# Substitutions in a nanobody against anaerobic ribonucleoside-triphosphate reductase-activating protein

The target, anaerobic ribonucleoside-triphosphate reductase-activating protein: MKYGQIRKYDVANGPGIRTTFFISGCDRNCKNCFNRDYMDFNYGKTWNDESLKEVLSYLKLKEVEGLTILGGEPFESPEGLYDALVQIREETDKSIRIYSGFKFEVLNNFRLSRKILELIDVLVDGEFVEDLKDLKLKFRGSSNQRIIDVKKSLKYNNVILLDGYN

The starting nanobody, numbered sequentially: QWQLVESGGGLVQAGGSLRLSCTASGFDFEIFQMGWYRQTAGNEREWVAFILDDGITLYADSVKGRFTISRDNAKNTVYLQMNSLKPEDTAVYYCAAFTDGFFGYGGLEDYWGQGTPVTVSS

Modelled complex:
Amino acid sequence: MKYGQIRKYDVANGPGIRTTFFISGCDRNCKNCFNRDYMDFNYGKTWNDESLKEVLSYLKLKEVEGLTILGGEPFESPEGLYDALVQIREETDKSIRIYSGFKFEVLNNFRLSRKILELIDVLVDGEFVEDLKDLKLKFRGSSNQRIIDVKKSLKYNNVILLDGYN
Amino acid sequence: QWQLVESGGGLVQAGGSLRLSCTASGFDFEIFQMGWYRQTAGNEREWVAFILDDGITLYADSVKGRFTISRDNAKNTVYLQMNSLKPEDTAVYYCAAFTDGFFGYGGLEDYWGQGTPVTVSS
């Protein structure tokens, strides 16, 4: 699993101050994507124990509300993502938010993707759609994307949107 | 091409005040989360203050109660009012506009100004 950057303090990709991890690799052939480097699964740095220690050290900071994961497509590196999230959850109960081009309903039907969902609090699902782009949206790019309360959605086996963000 | 231009830096005595300005162009300023960082020689840039597009402000503990961040969307400008300055506040101050990663795939780099030096003499 590779990543393009880790942001210690990020106010752009979720509520409050968050640590953000930008995972590399995407098989979606998105034309006119703003950064095509993230389509390459070999782009950036290798996620390893030093990367994990760095992220954990930031998540211990009192001003950091949680972790955001986005970049390419996080669920196209599911084994590396799952292993990272298991280790992170051993050390923190802070909020974890993931952005995915896949819908919750699809991810919930695959065993490994569902195990990843069990470790997070918020999923922002759906592809970015240029024709539905809306700069007034909070923490999403296009109006088709959903901000999902993952714990409630798994509990009730139905998509439940996060209050105050849709 | 986007641009961030800082101004208002200079030399000031301890206990004094200074107001920094950062004027933005080439992007939709009013929807961006904005902030100030500072950097001393040999150290990484450190967070000072954030101001969100909805006006919420966040401060590092070292400046809380002394510094005030504000924005004027009509002028595409973010301000840092620095009061009760200390020698420890001596740094190059950088304006930043923080990019998101959810308009398509991948992360964009944040926008950074050139910096404005502030020196607080004892």

Every structure and every verdict on binding came from computation rather than measurement.

## Lysine in place of Leu52

The candidate with Lys52 in CDR2 ranked far worse than the starting nanobody, which remained the template, the best design so far. Lysine lay against target Val11 as leucine had, but contacts with target Arg7, Tyr9 and Leu135 were lost elsewhere. Burying a charge without hydrogen-bond partners may have been costly.

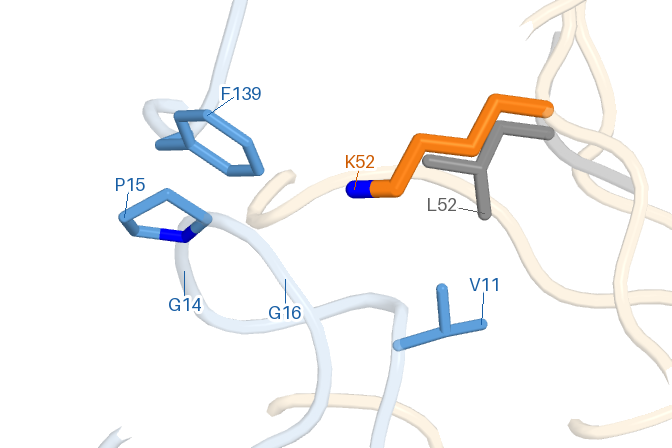
Lysine (orange) in place of Leu52 (gray), with target Val11, Gly14 and Gly16 among the residues in blue. Each close-up shows one of several predicted models, with close polar atoms joined by dashes; the description keeps to bonds found in a majority of the models.

## Leucine in place of Gln33, valine in place of Tyr105, isoleucine in place of Gly106

Leu33, Val105 and Ile106 together were strongly disfavored by the calculation and were dropped. In the template, CDR1 Gln33 met target Val11, while CDR3 Tyr105 and Gly106 only grazed the region around target Asn35. The candidate could not be placed reliably, leaving the cause unresolved.

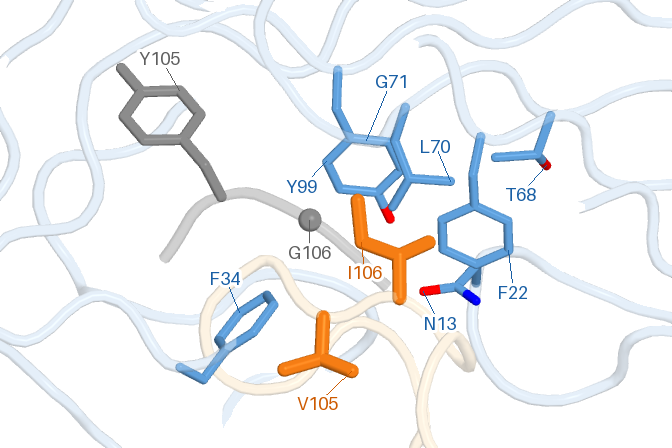
Valine in place of Tyr105 and isoleucine in place of Gly106, overlaid on the template's pose near target Phe22, Phe34 and Leu70.

## Histidine in place of Gly104

With His104 in CDR3, predicted affinity increased, and this candidate became the template. Glycine had only brushed target Phe34 and Phe128, whereas histidine packed against Phe34, a contact that binder Leu108 gave up. The ring probably filled space beside this aromatic surface.

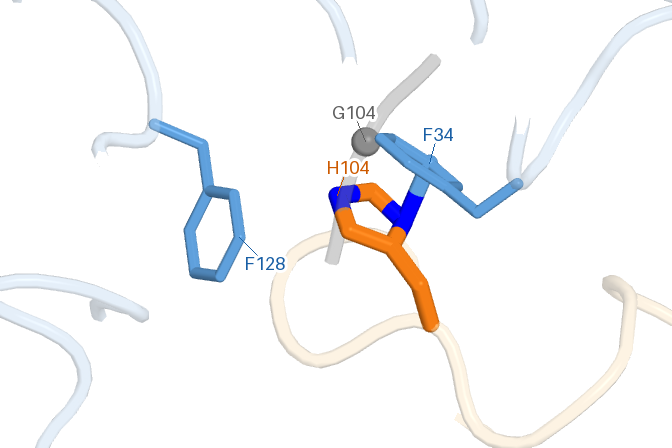
Histidine in place of Gly104 beside target Phe34 and Phe128, with the old binder overlaid on the new pose.

## Glycine in place of Thr99

Gly99 in CDR3 made a poorer predicted binder and was not kept. The backbone hydrogen bond to target Arg7 survived, but the one from threonine's hydroxyl vanished. New contacts, including binder Tyr105 with target Lys133, apparently did not compensate.

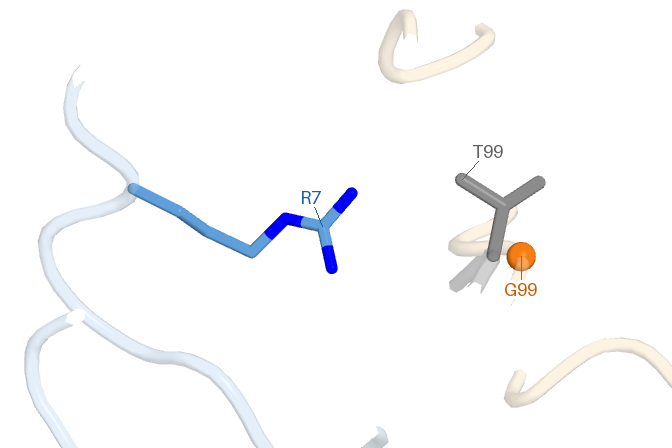
Glycine in place of Thr99, next to target Arg7.

## Asparagine in place of Gln33

The Asn33 candidate came out behind in the prediction, so glutamine stayed. The shorter amide gained a hydrogen bond to the backbone of target Val11 but no longer touched Ala12, suggesting that reach mattered at this CDR1 position.

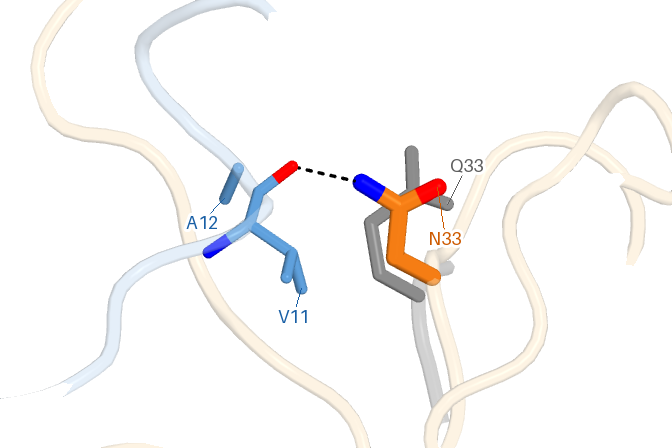
Asparagine in place of Gln33, with target Val11 and Ala12.

## Tyrosine in place of His104

Tyr104 left the ranking about the same, and histidine was retained. Tyrosine kept the contact with target Phe34 and extended to Phe128, Glu130 and Lys133. Either ring seemed sufficient here, since broader contact brought no evident gain.

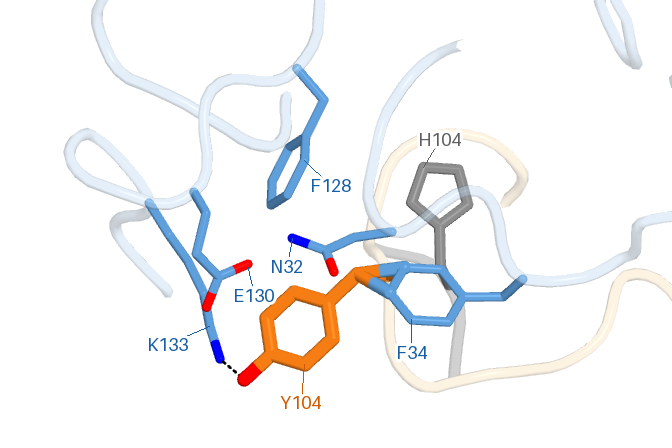
Tyrosine in place of His104, among target Phe34, Phe128, Glu130 and Lys133.

## Tryptophan in place of Tyr105

Predicted affinity was essentially unchanged with Trp105, and the template stood. Both aromatic side chains merely skimmed target Leu135, so the larger ring probably had little to grip.

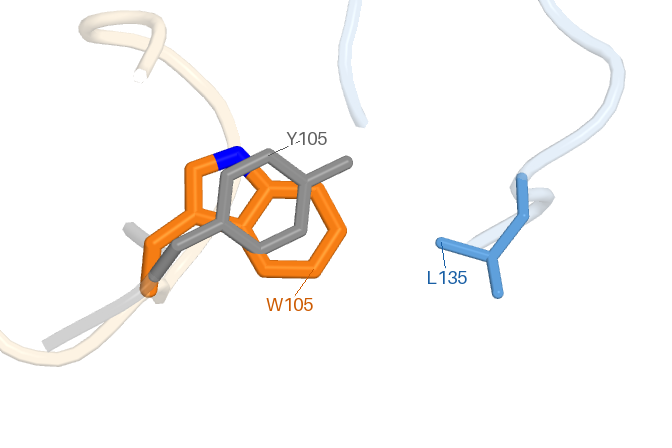
Tryptophan in place of Tyr105, near target Leu135.

## Lysine in place of Leu52, tyrosine in place of Leu58, proline in place of Gly107

The combination of Lys52, Tyr58 and Pro107 was favored by the calculation and became the template. In CDR2, lysine preserved the packing against target Val11 and now hydrogen-bonded to the backbone of Val11, Gly14 and Gly16. Tyr58 covered target Gly16 as well as Ile17, while Pro107 in CDR3 made no lasting contact.

Backbone carbonyls can satisfy a lysine's charged tip, which may explain why a substitution disfavored alone was accommodated here. Tyrosine or proline may have helped establish that geometry, but their contributions were not separated.

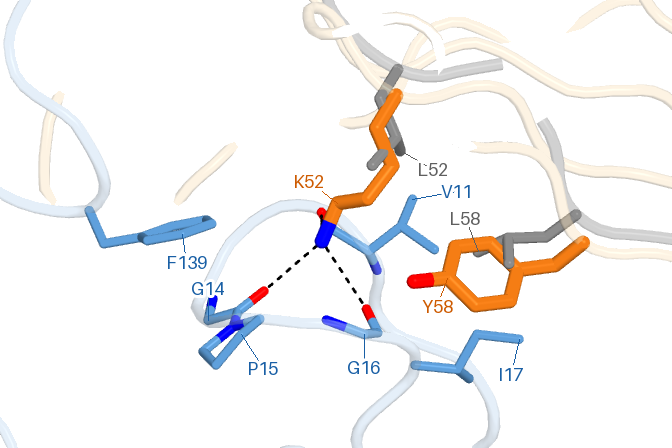
Lysine in place of Leu52 and tyrosine in place of Leu58, beside target Val11, Gly14, Gly16 and Ile17.

## Leucine in place of Phe50, glutamate in place of Phe102, serine in place of Asp110

A candidate carrying Leu50, Glu102 and Ser110 ranked far worse and was set aside. In the template, Phe50 covered target Tyr9, Val11 and Ile17, Phe102 nestled against target Tyr99 and Phe139, and Asp110 formed a salt bridge with target Arg7. No dependable pose emerged, plausibly because aromatic packing and a charge pair were removed together.

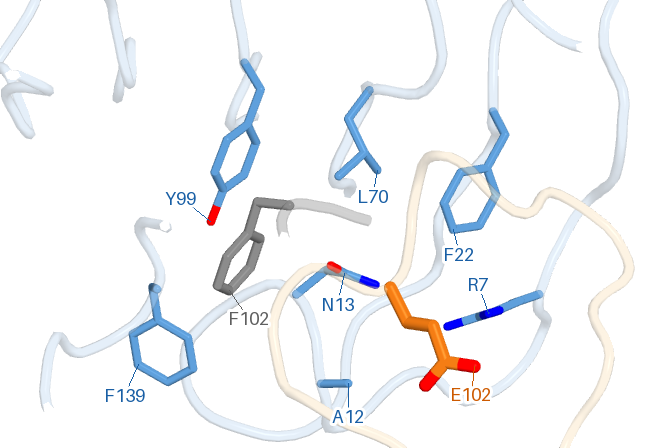
Glutamate in place of Phe102, overlaid on the template's pose near target Asn13, Tyr99 and Phe139.

## Isoleucine in place of Phe50, leucine in place of Phe102 and Phe103

Ile50, Leu102 and Leu103 came out far behind in the prediction and were discarded. Besides the rings at 50 and 102, this removed Phe103, which had rested on target Lys133, Asp134, Leu135 and Gly141. The resulting pose was uncertain, but hydrophobicity alone apparently could not replace the size or shape of at least one ring.

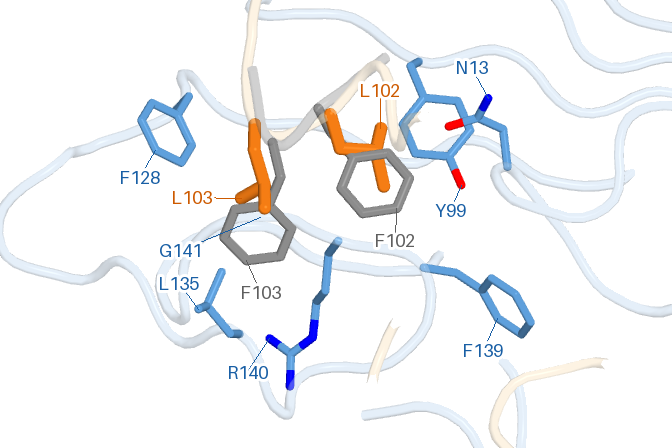
Leucine in place of both Phe102 and Phe103, with target Tyr99, Leu135 and Phe139.

## Arginine in place of Asp100

Predicted affinity decreased with Arg100 in CDR3, so aspartate remained. Contact with target Ala12 gave way to a hydrogen bond with the backbone of target Leu135. The short acidic residue may have fitted better, although size and charge changed together.

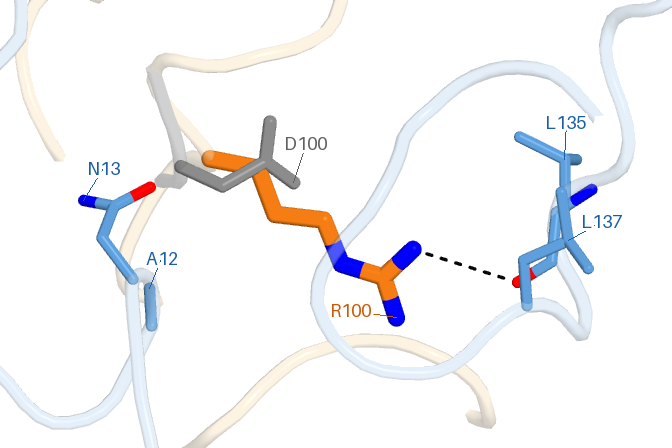
Arginine in place of Asp100, near target Ala12 and Leu135.

## Asparagine in place of Phe98

Asn98 in CDR3 gave a much poorer predicted binder and was not adopted. It still touched target Val11 and added a hydrogen bond to its backbone, while binder Asp100 lost contact with target Ala12. A small amide probably covered the nonpolar valine less well than a phenyl ring.

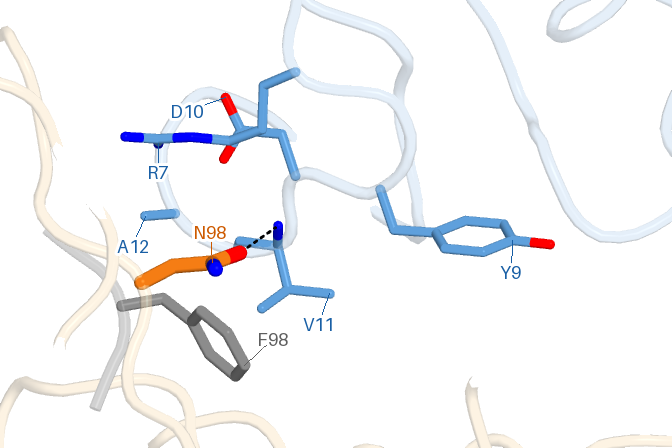
Asparagine in place of Phe98, beside target Tyr9, Val11 and Ala12.

## Threonine in place of Asp28, valine in place of Ile31, glycine in place of Phe103

Together, Thr28, Val31 and Gly103 ranked better and were carried forward. In CDR1, Thr28 settled against target Leu135, which aspartate had hardly reached, and Val31 maintained isoleucine's contact there. Gly103 surrendered the phenyl ring's packing, but binder His104 moved from target Phe34 to Leu135 and gained hydrogen bonds with Lys133 and Asp134. Glycine may have given CDR3 room to rearrange, though no substitution was tested alone.

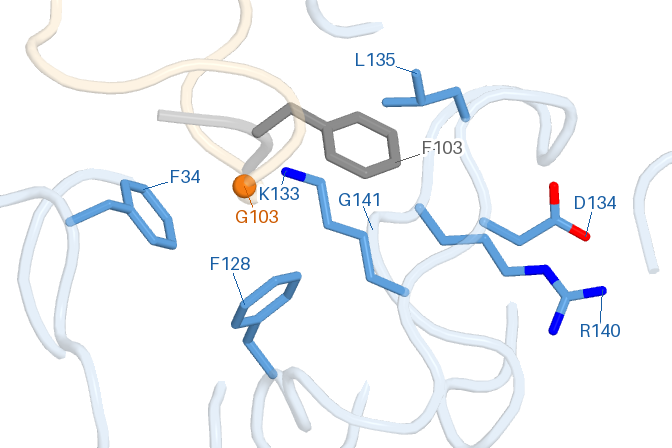
Glycine in place of Phe103, with target Lys133, Asp134 and Leu135.

## Aspartate in place of Thr28, leucine in place of Lys52, glycine in place of His104

Restoring Asp28, Leu52 and Gly104 was heavily disfavored by the calculation, leaving the template unchanged. Asp28 lost hold of target Leu135, Leu52 could not make lysine's hydrogen bonds, and Gly104 bonded to target Asn35 instead of Lys133, Asp134 and Arg140. The pose shifted, perhaps because anchors on separate target loops were lost at once.

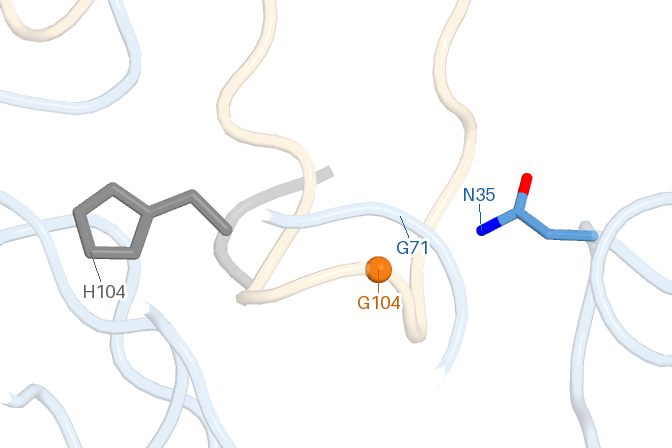
Glycine in place of His104 near target Asn35 and Gly71, with the old binder overlaid on the new pose.

## Arginine in place of Val31, leucine in place of Tyr58, glutamine in place of Leu108

With Arg31, Leu58 and Gln108, predicted affinity decreased sharply, and none was retained. Arg31 left target Leu135 and bonded to the neighboring backbone, bringing its positive charge close to target Lys138. Leu58 lost target Gly16, and Gln108 exchanged target Phe22, Asn35 and Tyr38 for Phe34 as the binder moved. Repulsion and lost nonpolar packing could both have contributed.

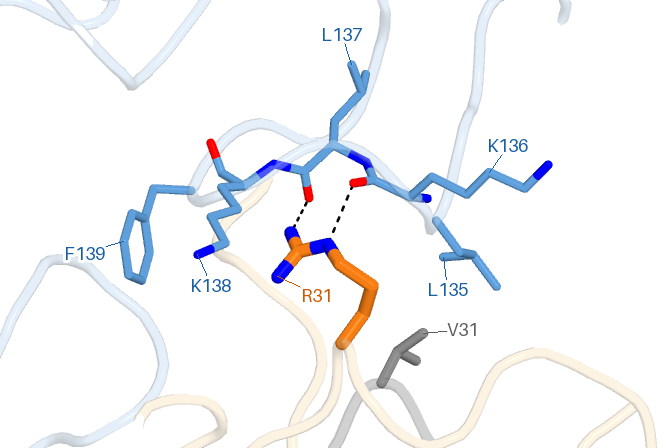
Arginine in place of Val31, beside target Leu135, Lys136, Leu137 and Lys138.

## Leucine in place of Phe50

On its own, Leu50 in CDR2 ranked far worse, and phenylalanine was kept. Leucine reached target Val11 and Ile17 but not Tyr9, suggesting that a broad ring was needed to span this patch.

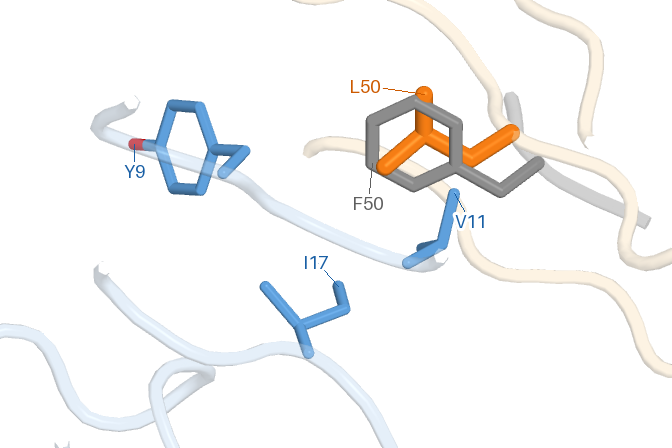
Leucine in place of Phe50, with target Tyr9, Val11 and Ile17.

## The resulting design and the target's preferences

The best design carried Thr28, Val31, Lys52, Tyr58, Gly103, His104 and Pro107. It ranked far better than the starting nanobody, and its interface was predicted with confidence.

Its sequence: QWQLVESGGGLVQAGGSLRLSCTASGFTFEVFQMGWYRQTAGNEREWVAFIKDDGITYYADSVKGRFTISRDNAKNTVYLQMNSLKPEDTAVYYCAAFTDGFGHYGPLEDYWGQGTPVTVSS

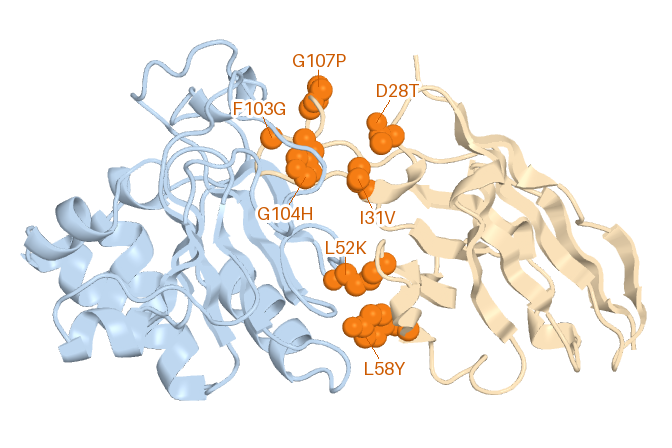
The final complex, with the target pale blue, the binder pale orange and side chains differing from the start as orange spheres.

The predictions favored aromatic cover for the target's Tyr9, Val11 and Ile17 patch, supplied by binder Phe50 and Phe98 alongside framework Trp47. They preferred Gln33 and Asp100 beside target Ala12, and threonine over glycine at 99 near target Arg7. Lys52 was favored in the company of Tyr58 and Pro107, where its charge found backbone partners.

Around target Leu135, the favored arrangement combined compact Thr28 and Val31 with Gly103 and a hydrogen-bonding His104. Binder Phe102 against target Tyr99 and Phe139, Leu108 against target Phe22 and Tyr38, and acidic Asp110 paired with target Arg7 also persisted, although none was varied alone.

The calculation disfavored shrinking the rings at 50 or 98, introducing a charge without partners and, less certainly, placing arginine near target Lys138. A new hydrogen bond at 33, 98 or 100 did not improve predicted affinity when existing packing was lost with it.